# Mutating a minibinder against a Gilliamella RHS repeat protein

The target was an RHS repeat protein from Gilliamella.

Target sequence, possibly a single domain of the protein: MTLKIRYCGATGNRLTFFSDKHFEYDRFGKLIAEKRGKDHRLVTHYQYDCRHRLIKVIKPTGLIITYTYDAFNRRTSKTVDGKTTEFMYSSHP

Starting binder sequence: PVTYRKGNLILFVQKKNLFAILDGKVYKVEDDFDKILSSLSSKEKKFYKRMYDLYDDGQLADNQ

Modelled complex:
Amino acid sequence: MTLKIRYCGATGNRLTFFSDKHFEYDRFGKLIAEKRGKDHRLVTHYQYDCRHRLIKVIKPTGLIITYTYDAFNRRTSKTVDGKTTEFMYSSHP
Amino acid sequence: PVTYRKGNLILFVQKKNLFAILDGKVYKVEDDFDKILSSLSSKEKKFYKRMYDLYDDGQLADNQ
């Protein structure tokens, strides 16, 4: 099957295909997987917290990226391969 | 053209695709990811995975 750019779903601009990539969504419309390559072997997984904020990405190589947030939904850290970068904000919104 | 090398492995991006040159053969990484990986030394594997992640993030030079 040749993959093409497509729009899917009645809810608007959700992409199902882009070139040789497939996109999967949960029942809330959030992106949870991106699959590509031969037999869709190369998969990126996305995970969210109970407030629907992205907290984990698992790349096809097995690299894990995690995020934390403050009470104002601003990202406060990013952890890549065990190395954490913290984001500091000078004021509250 | 821009290439990235570790040991016997050469990687390059052309037209948004990542390619590997190994033992005189050219592979498209998306088609043969595990085959390429299994043929690499431990240091080459680490480099390969890191370069794939950079490619996937759009951070490698595309030779068009």

All structures and outcomes described here were computed, so each change in binding is a prediction rather than a measurement.

## Acidic side chains on the two helices

The first variant, Asp57Tyr, was predicted to bind far worse than the starting sequence, which remained the working design. Asp57, on the binder's second helix, had formed a salt bridge with target Lys59. Tyrosine replaced the negative charge with a bulky neutral ring, probably breaking that pairing. The model could not place the variant reliably, so its new contacts were unknown.

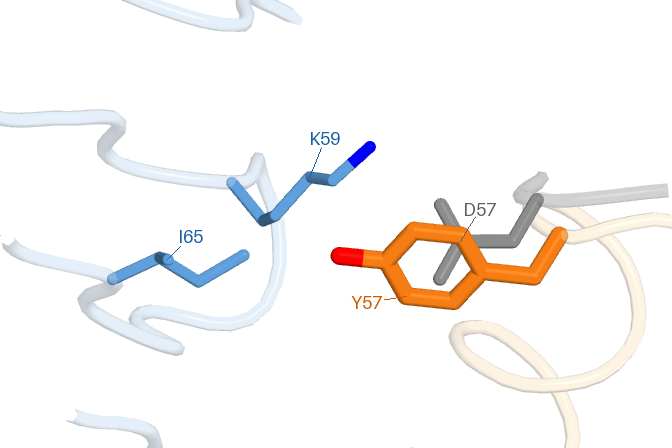
Asp57Tyr is shown near target Lys59 and Ile65, with the old side chain in gray, the new one in orange and the target's residues in blue. Throughout, dashed lines are the polar contacts of just the one model drawn; a bond that most other predictions lack is treated as absent in the text.

Glu30Tyr with Asp34Glu, both on the first helix, ranked far worse. Binder Glu30 had made a salt bridge with target Arg36, rested against target Leu42 and shared a backbone hydrogen bond with target Lys38, although it lay near the like charge of target Asp20. Binder Asp34 had paired with target Arg41. No dependable complex emerged, and either the lost charge at 30 or the longer reach at 34 could have been responsible.

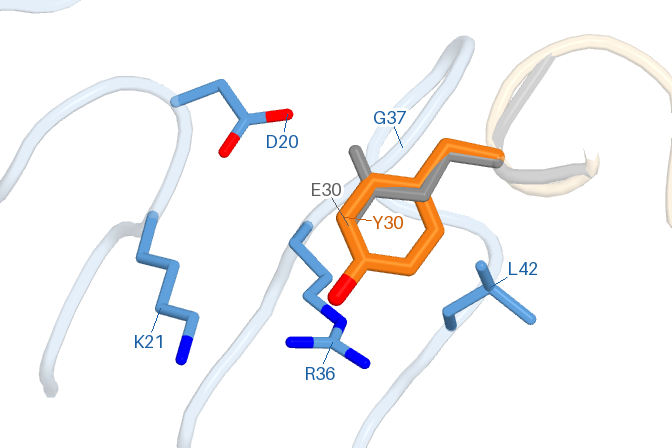
Glu30Tyr is overlaid on the working design's pose, near target Asp20, Arg36 and Leu42.

With Asp31Ser and Asp57Thr, the binder was much less likely to bind, by the model, and its position became uncertain. Binder Asp31 had only grazed target Lys38, whereas Asp57 had held the salt bridge to target Lys59. Threonine is close to aspartate in size but uncharged, so the loss of that bridge seemed the likelier cause, though the mutations were not separated.

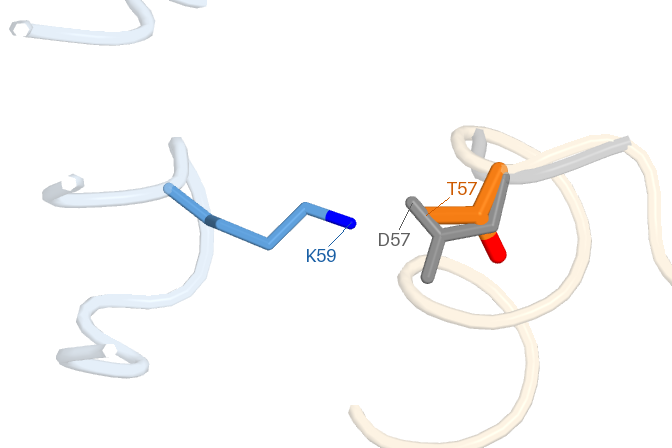
Asp57Thr appears beside target Lys59, with the variant laid onto the working design's pose.

The modelled interface deteriorated sharply with Glu30Arg and Asp57Glu. Arginine at 30 might have complemented target Asp20, but it also put a positive charge where the binder had paired with target Arg36. Glutamate at 57 kept the charge while adding a methylene. Without a trustworthy placement, repulsion at one site could not be distinguished from poor geometry at the other.

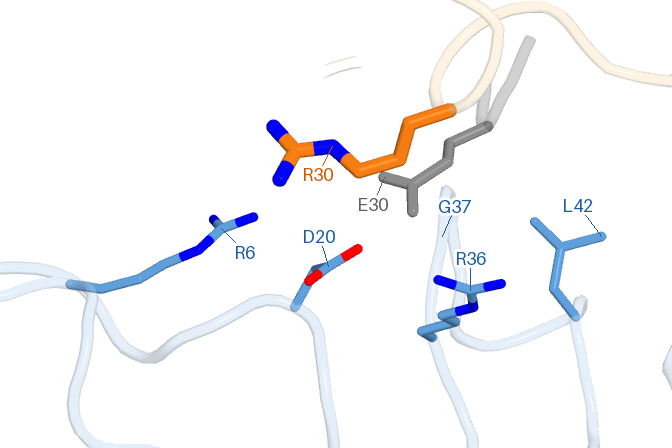
Glu30Arg is shown with target Arg6, Asp20, Arg36 and Leu42.

Asp53Met combined with Asp57Tyr ranked far worse. On the second helix, Asp53 had hydrogen-bonded to target Thr61 and lain against both that residue and target Leu63. Methionine is poorly suited to such a hydrogen bond. However, the variant's contacts were unresolved, and Asp57Tyr had been very costly alone, so little could be concluded about methionine.

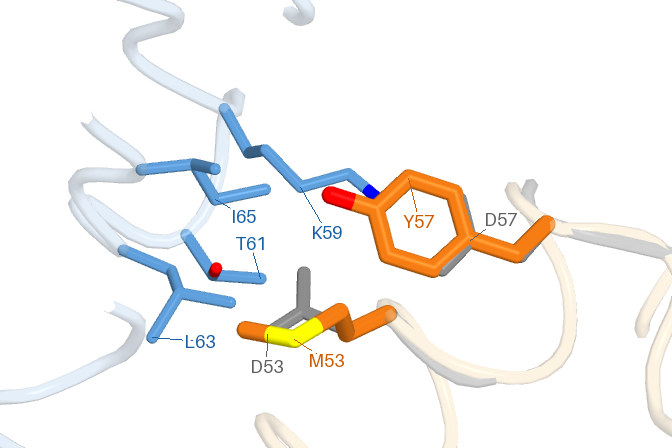
Asp53Met and Asp57Tyr are superimposed on the working design's pose, near target Lys59, Thr61 and Leu63.

## The first helix, opposite target Arg36 to Leu42

Phe33Leu was predicted to bind much worse. The binder's phenyl ring had sat against target Leu42 and Thr61, providing a nonpolar contact among the charged pairs. Leucine is also hydrophobic, yet the model found no convincing way to dock the variant. This suggested that the ring's size or flat shape mattered.

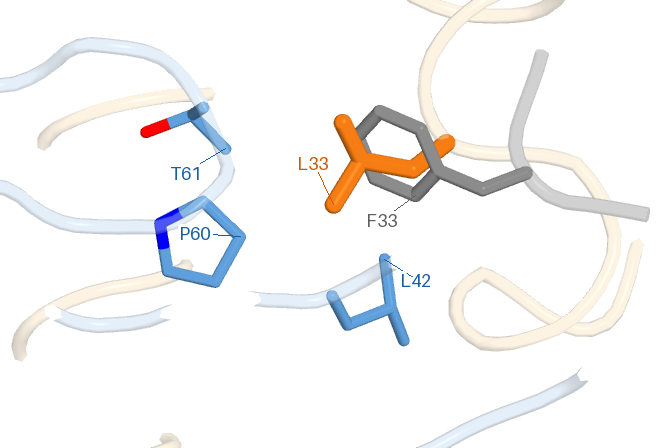
Phe33Leu is shown with target Leu42, Pro60 and Thr61.

A variant carrying Glu30Lys and Asp57Tyr was far less likely to bind, by the model. It removed the acids that had paired with target Arg36 and Lys59, and its orientation on the target was unclear. Lysine may have repelled that arginine, but the tyrosine alone could have accounted for the result.

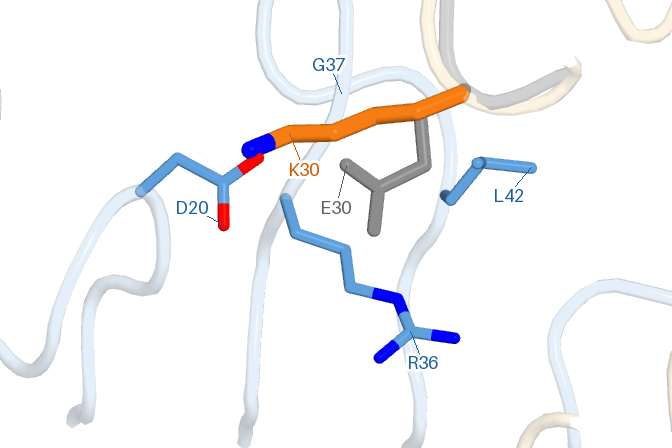
Glu30Lys is laid onto the working design's pose beside target Asp20, Arg36 and Leu42.

Asp31Ile together with Asp34Val ranked far worse. Branched hydrophobic side chains replaced the acids that had brushed target Lys38 and bridged to target Arg41, and no reliable arrangement was found. Neither newcomer could complement these basic residues, which plausibly weakened the first helix's attraction to the target.

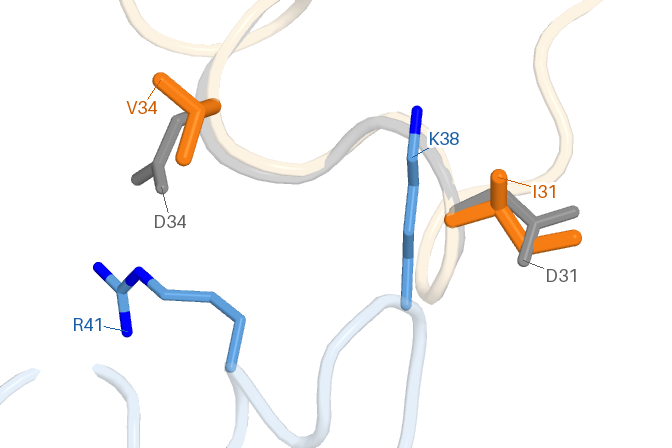
Asp31Ile and Asp34Val are overlaid on the working design's pose, with target Lys38 and Arg41.

Asp34Ala alone was predicted to bind worse, though the drop was less severe. Alanine suits a helix but cannot form the salt bridge with target Arg41. Although the variant's placement was doubtful, the outcome suggested that this charge pair contributed in its own right.

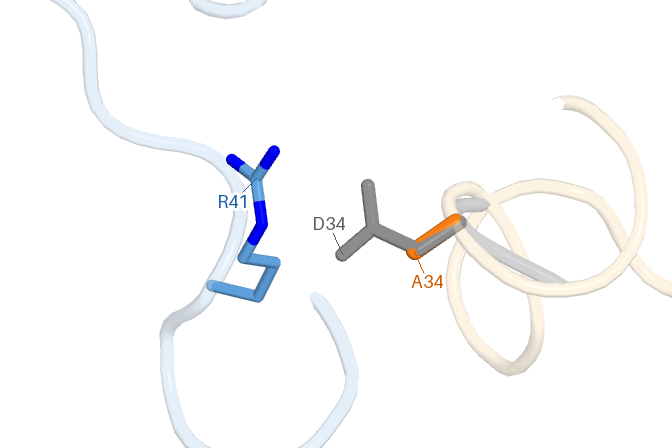
Asp34Ala is shown with target Arg41, using the working design's pose.

## The second helix, opposite target Arg36 and Lys59 to Leu63

Under Tyr55Asn, the modelled interface deteriorated greatly. Binder Tyr55 had made only glancing contact with target Arg36, and the variant could not be positioned with confidence. The contacts did not explain so large a loss. The ring may have supported the binder's own fold, or asparagine may have weakened the helix.

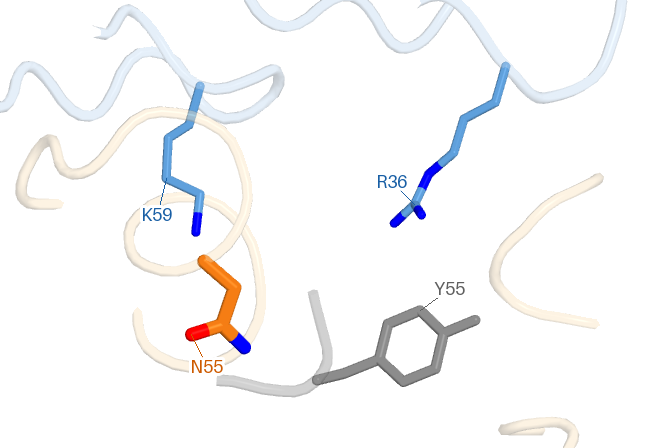
Tyr55Asn is superimposed on the working design's pose, near target Arg36 and Lys59.

Asp53Gln ranked far worse and yielded no well-defined complex. Glutamine can still form hydrogen bonds, but it is neutral and one carbon longer than aspartate. The extra length may have been incompatible with the hydrogen bond to target Thr61 and the close fit against target Leu63.

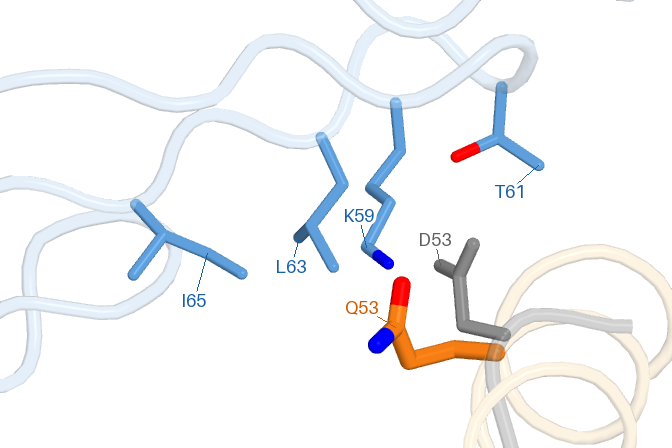
Asp53Gln is shown among target Lys59, Thr61, Leu63 and Ile65.

Phe33Leu with Asp56Glu was predicted to bind far worse. Binder Asp56 had formed salt bridges with both Arg36 and Lys59 of the target, an arrangement that a longer acid might disturb. The new contacts could not be established, and since Phe33Leu had already caused a large loss, the glutamate's own effect remained unknown.

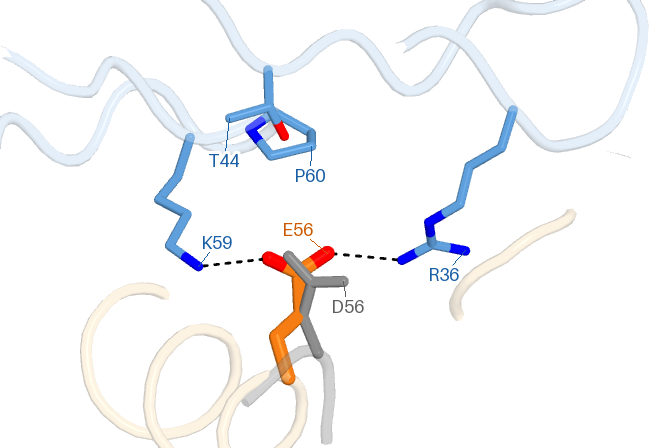
Asp56Glu appears with target Arg36, Thr44, Lys59 and Pro60.

Lys49Leu with Asp53Asn was predicted to bind far better, and this variant became the working design. Leu49 lay against target Thr61, as the lysine had. Asn53 retained the hydrogen bond to target Thr61 and the packing against it and Leu63.

Because the partners were unchanged, the gain probably came from the character of the side chains. Covering an uncharged patch with charged groups carries a cost in lost hydration, which both mutations could have reduced. Asparagine, unlike glutamine, also preserved aspartate's length. Neither mutation was tried alone, so the credit belonged to the pair.

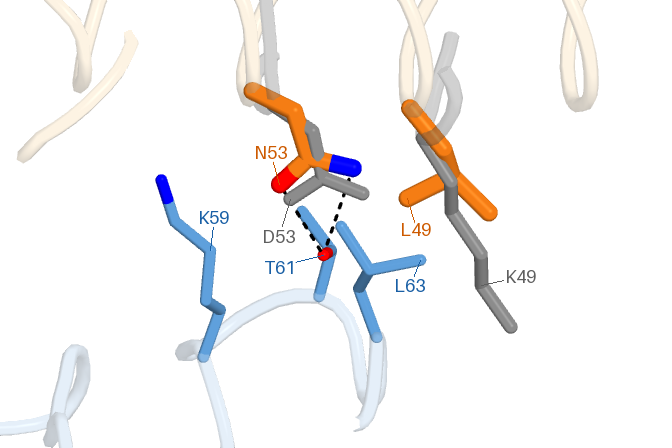
Lys49Leu and Asp53Asn are shown with target Lys59, Thr61 and Leu63.

## The contact with target Leu42 and the edges of the interface

Phe33Ala, made on the new working design, ranked far worse. The ring had still rested on target Leu42, and alanine's methyl group was presumably too small to fill that space. As with leucine at this position, the model settled on no clear binding mode.

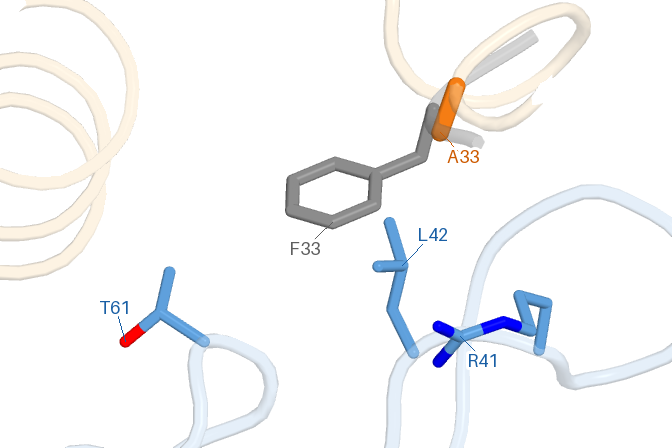
Phe33Ala is overlaid on the working design's pose, near target Arg41, Leu42 and Thr61.

By the model, Phe33Lys with Asp56Met made binding much less likely. A flexible, charged side chain replaced the ring beside target Leu42. Methionine removed the acid that had bridged target Arg36 and Lys59 while lying against the lysine. Both were plausible chemical mismatches, but the predicted complex was unreliable and their effects could not be separated.

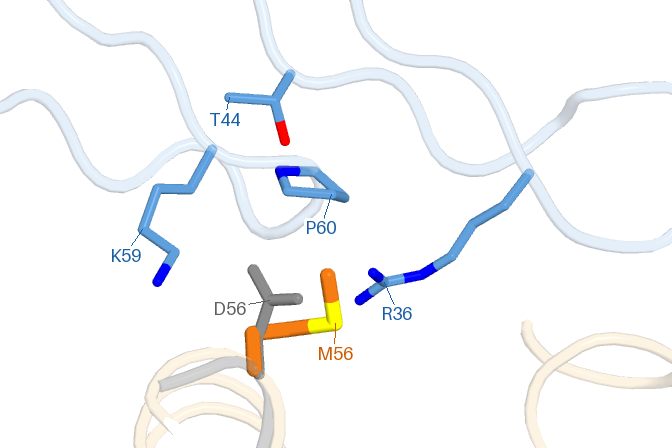
Asp56Met is laid onto the working design's pose, with target Arg36, Thr44, Lys59 and Pro60.

The modelled interface deteriorated with Asp31Glu, and the mutation was not kept. Aspartate had lightly touched target Lys38, and glutamate made only marginal contact with that residue and target Phe18. Binder Glu30 also ceased to lie close to the like-charged target Asp20. These small shifts did not explain the decline.

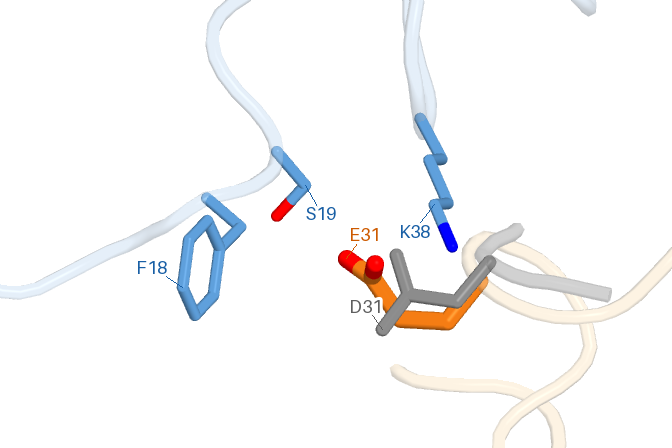
Asp31Glu is shown with target Phe18, Ser19 and Lys38.

Tyr48Phe ranked better and was carried forward. Neither side chain at this second-helix position made a persistent contact with the target, so removing the hydroxyl may have acted indirectly, perhaps through the binder's own packing. The close approach of binder Glu30 to target Asp20 disappeared, but that had also happened with Asp31Glu and was not a sufficient explanation.

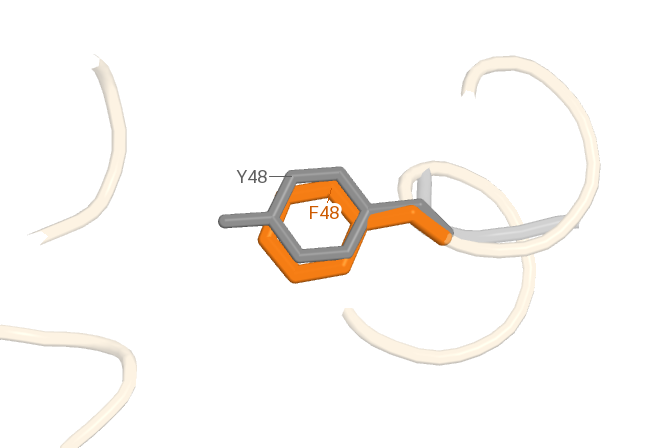
Tyr48Phe is shown with no target residue near enough to be drawn.

## The whole interface

The best design overall carried Tyr48Phe, Lys49Leu and Asp53Asn. It was predicted to bind far better than the starting design, and its interface was modelled with confidence.

Final binder sequence: PVTYRKGNLILFVQKKNLFAILDGKVYKVEDDFDKILSSLSSKEKKFFLRMYNLYDDGQLADNQ

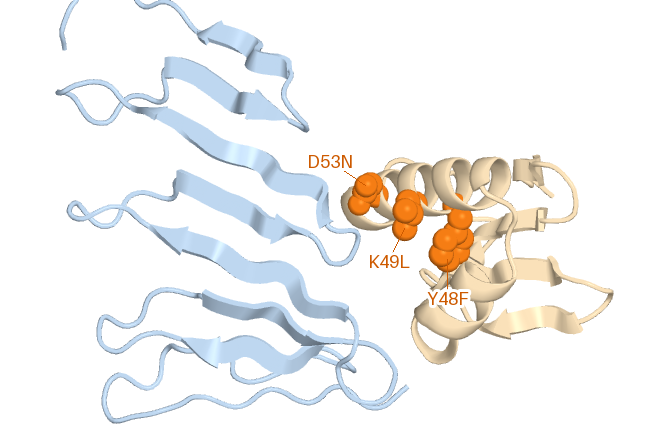
The final complex is shown with the target in pale blue, the binder in pale orange and the side chains changed by Tyr48Phe, Lys49Leu and Asp53Asn as orange spheres.

The predictions favored acidic side chains facing the target's basic residues: binder Glu30 with Arg36, Asp34 with Arg41, Asp56 with Arg36 and Lys59, and Asp57 with Lys59. Single mutations supported this at 34 and 57, while the evidence at 30 and 56 came from contacts and paired mutations. Binder Asp31, which hydrogen-bonded to the backbone of target Lys38 in the final model, was preferred over glutamate.

Against the target's uncharged patch of Leu42, Pro60, Thr61 and Leu63, the predictions favored neutral binder side chains of suitable size: an aromatic ring at 33, and leucine at 49 together with a short, hydrogen-bonding asparagine at 53. Binder Tyr52, never mutated, linked the two regions by lying against target Pro60 and Thr61 and hydrogen-bonding to target Arg36. Phenylalanine at 48 and tyrosine at 55 were preferred despite little or no direct contact. By the model, the changes to avoid were removing or reversing the salt-bridging charges, shrinking Phe33 or Tyr55, and lengthening the side chain at 31 or 53.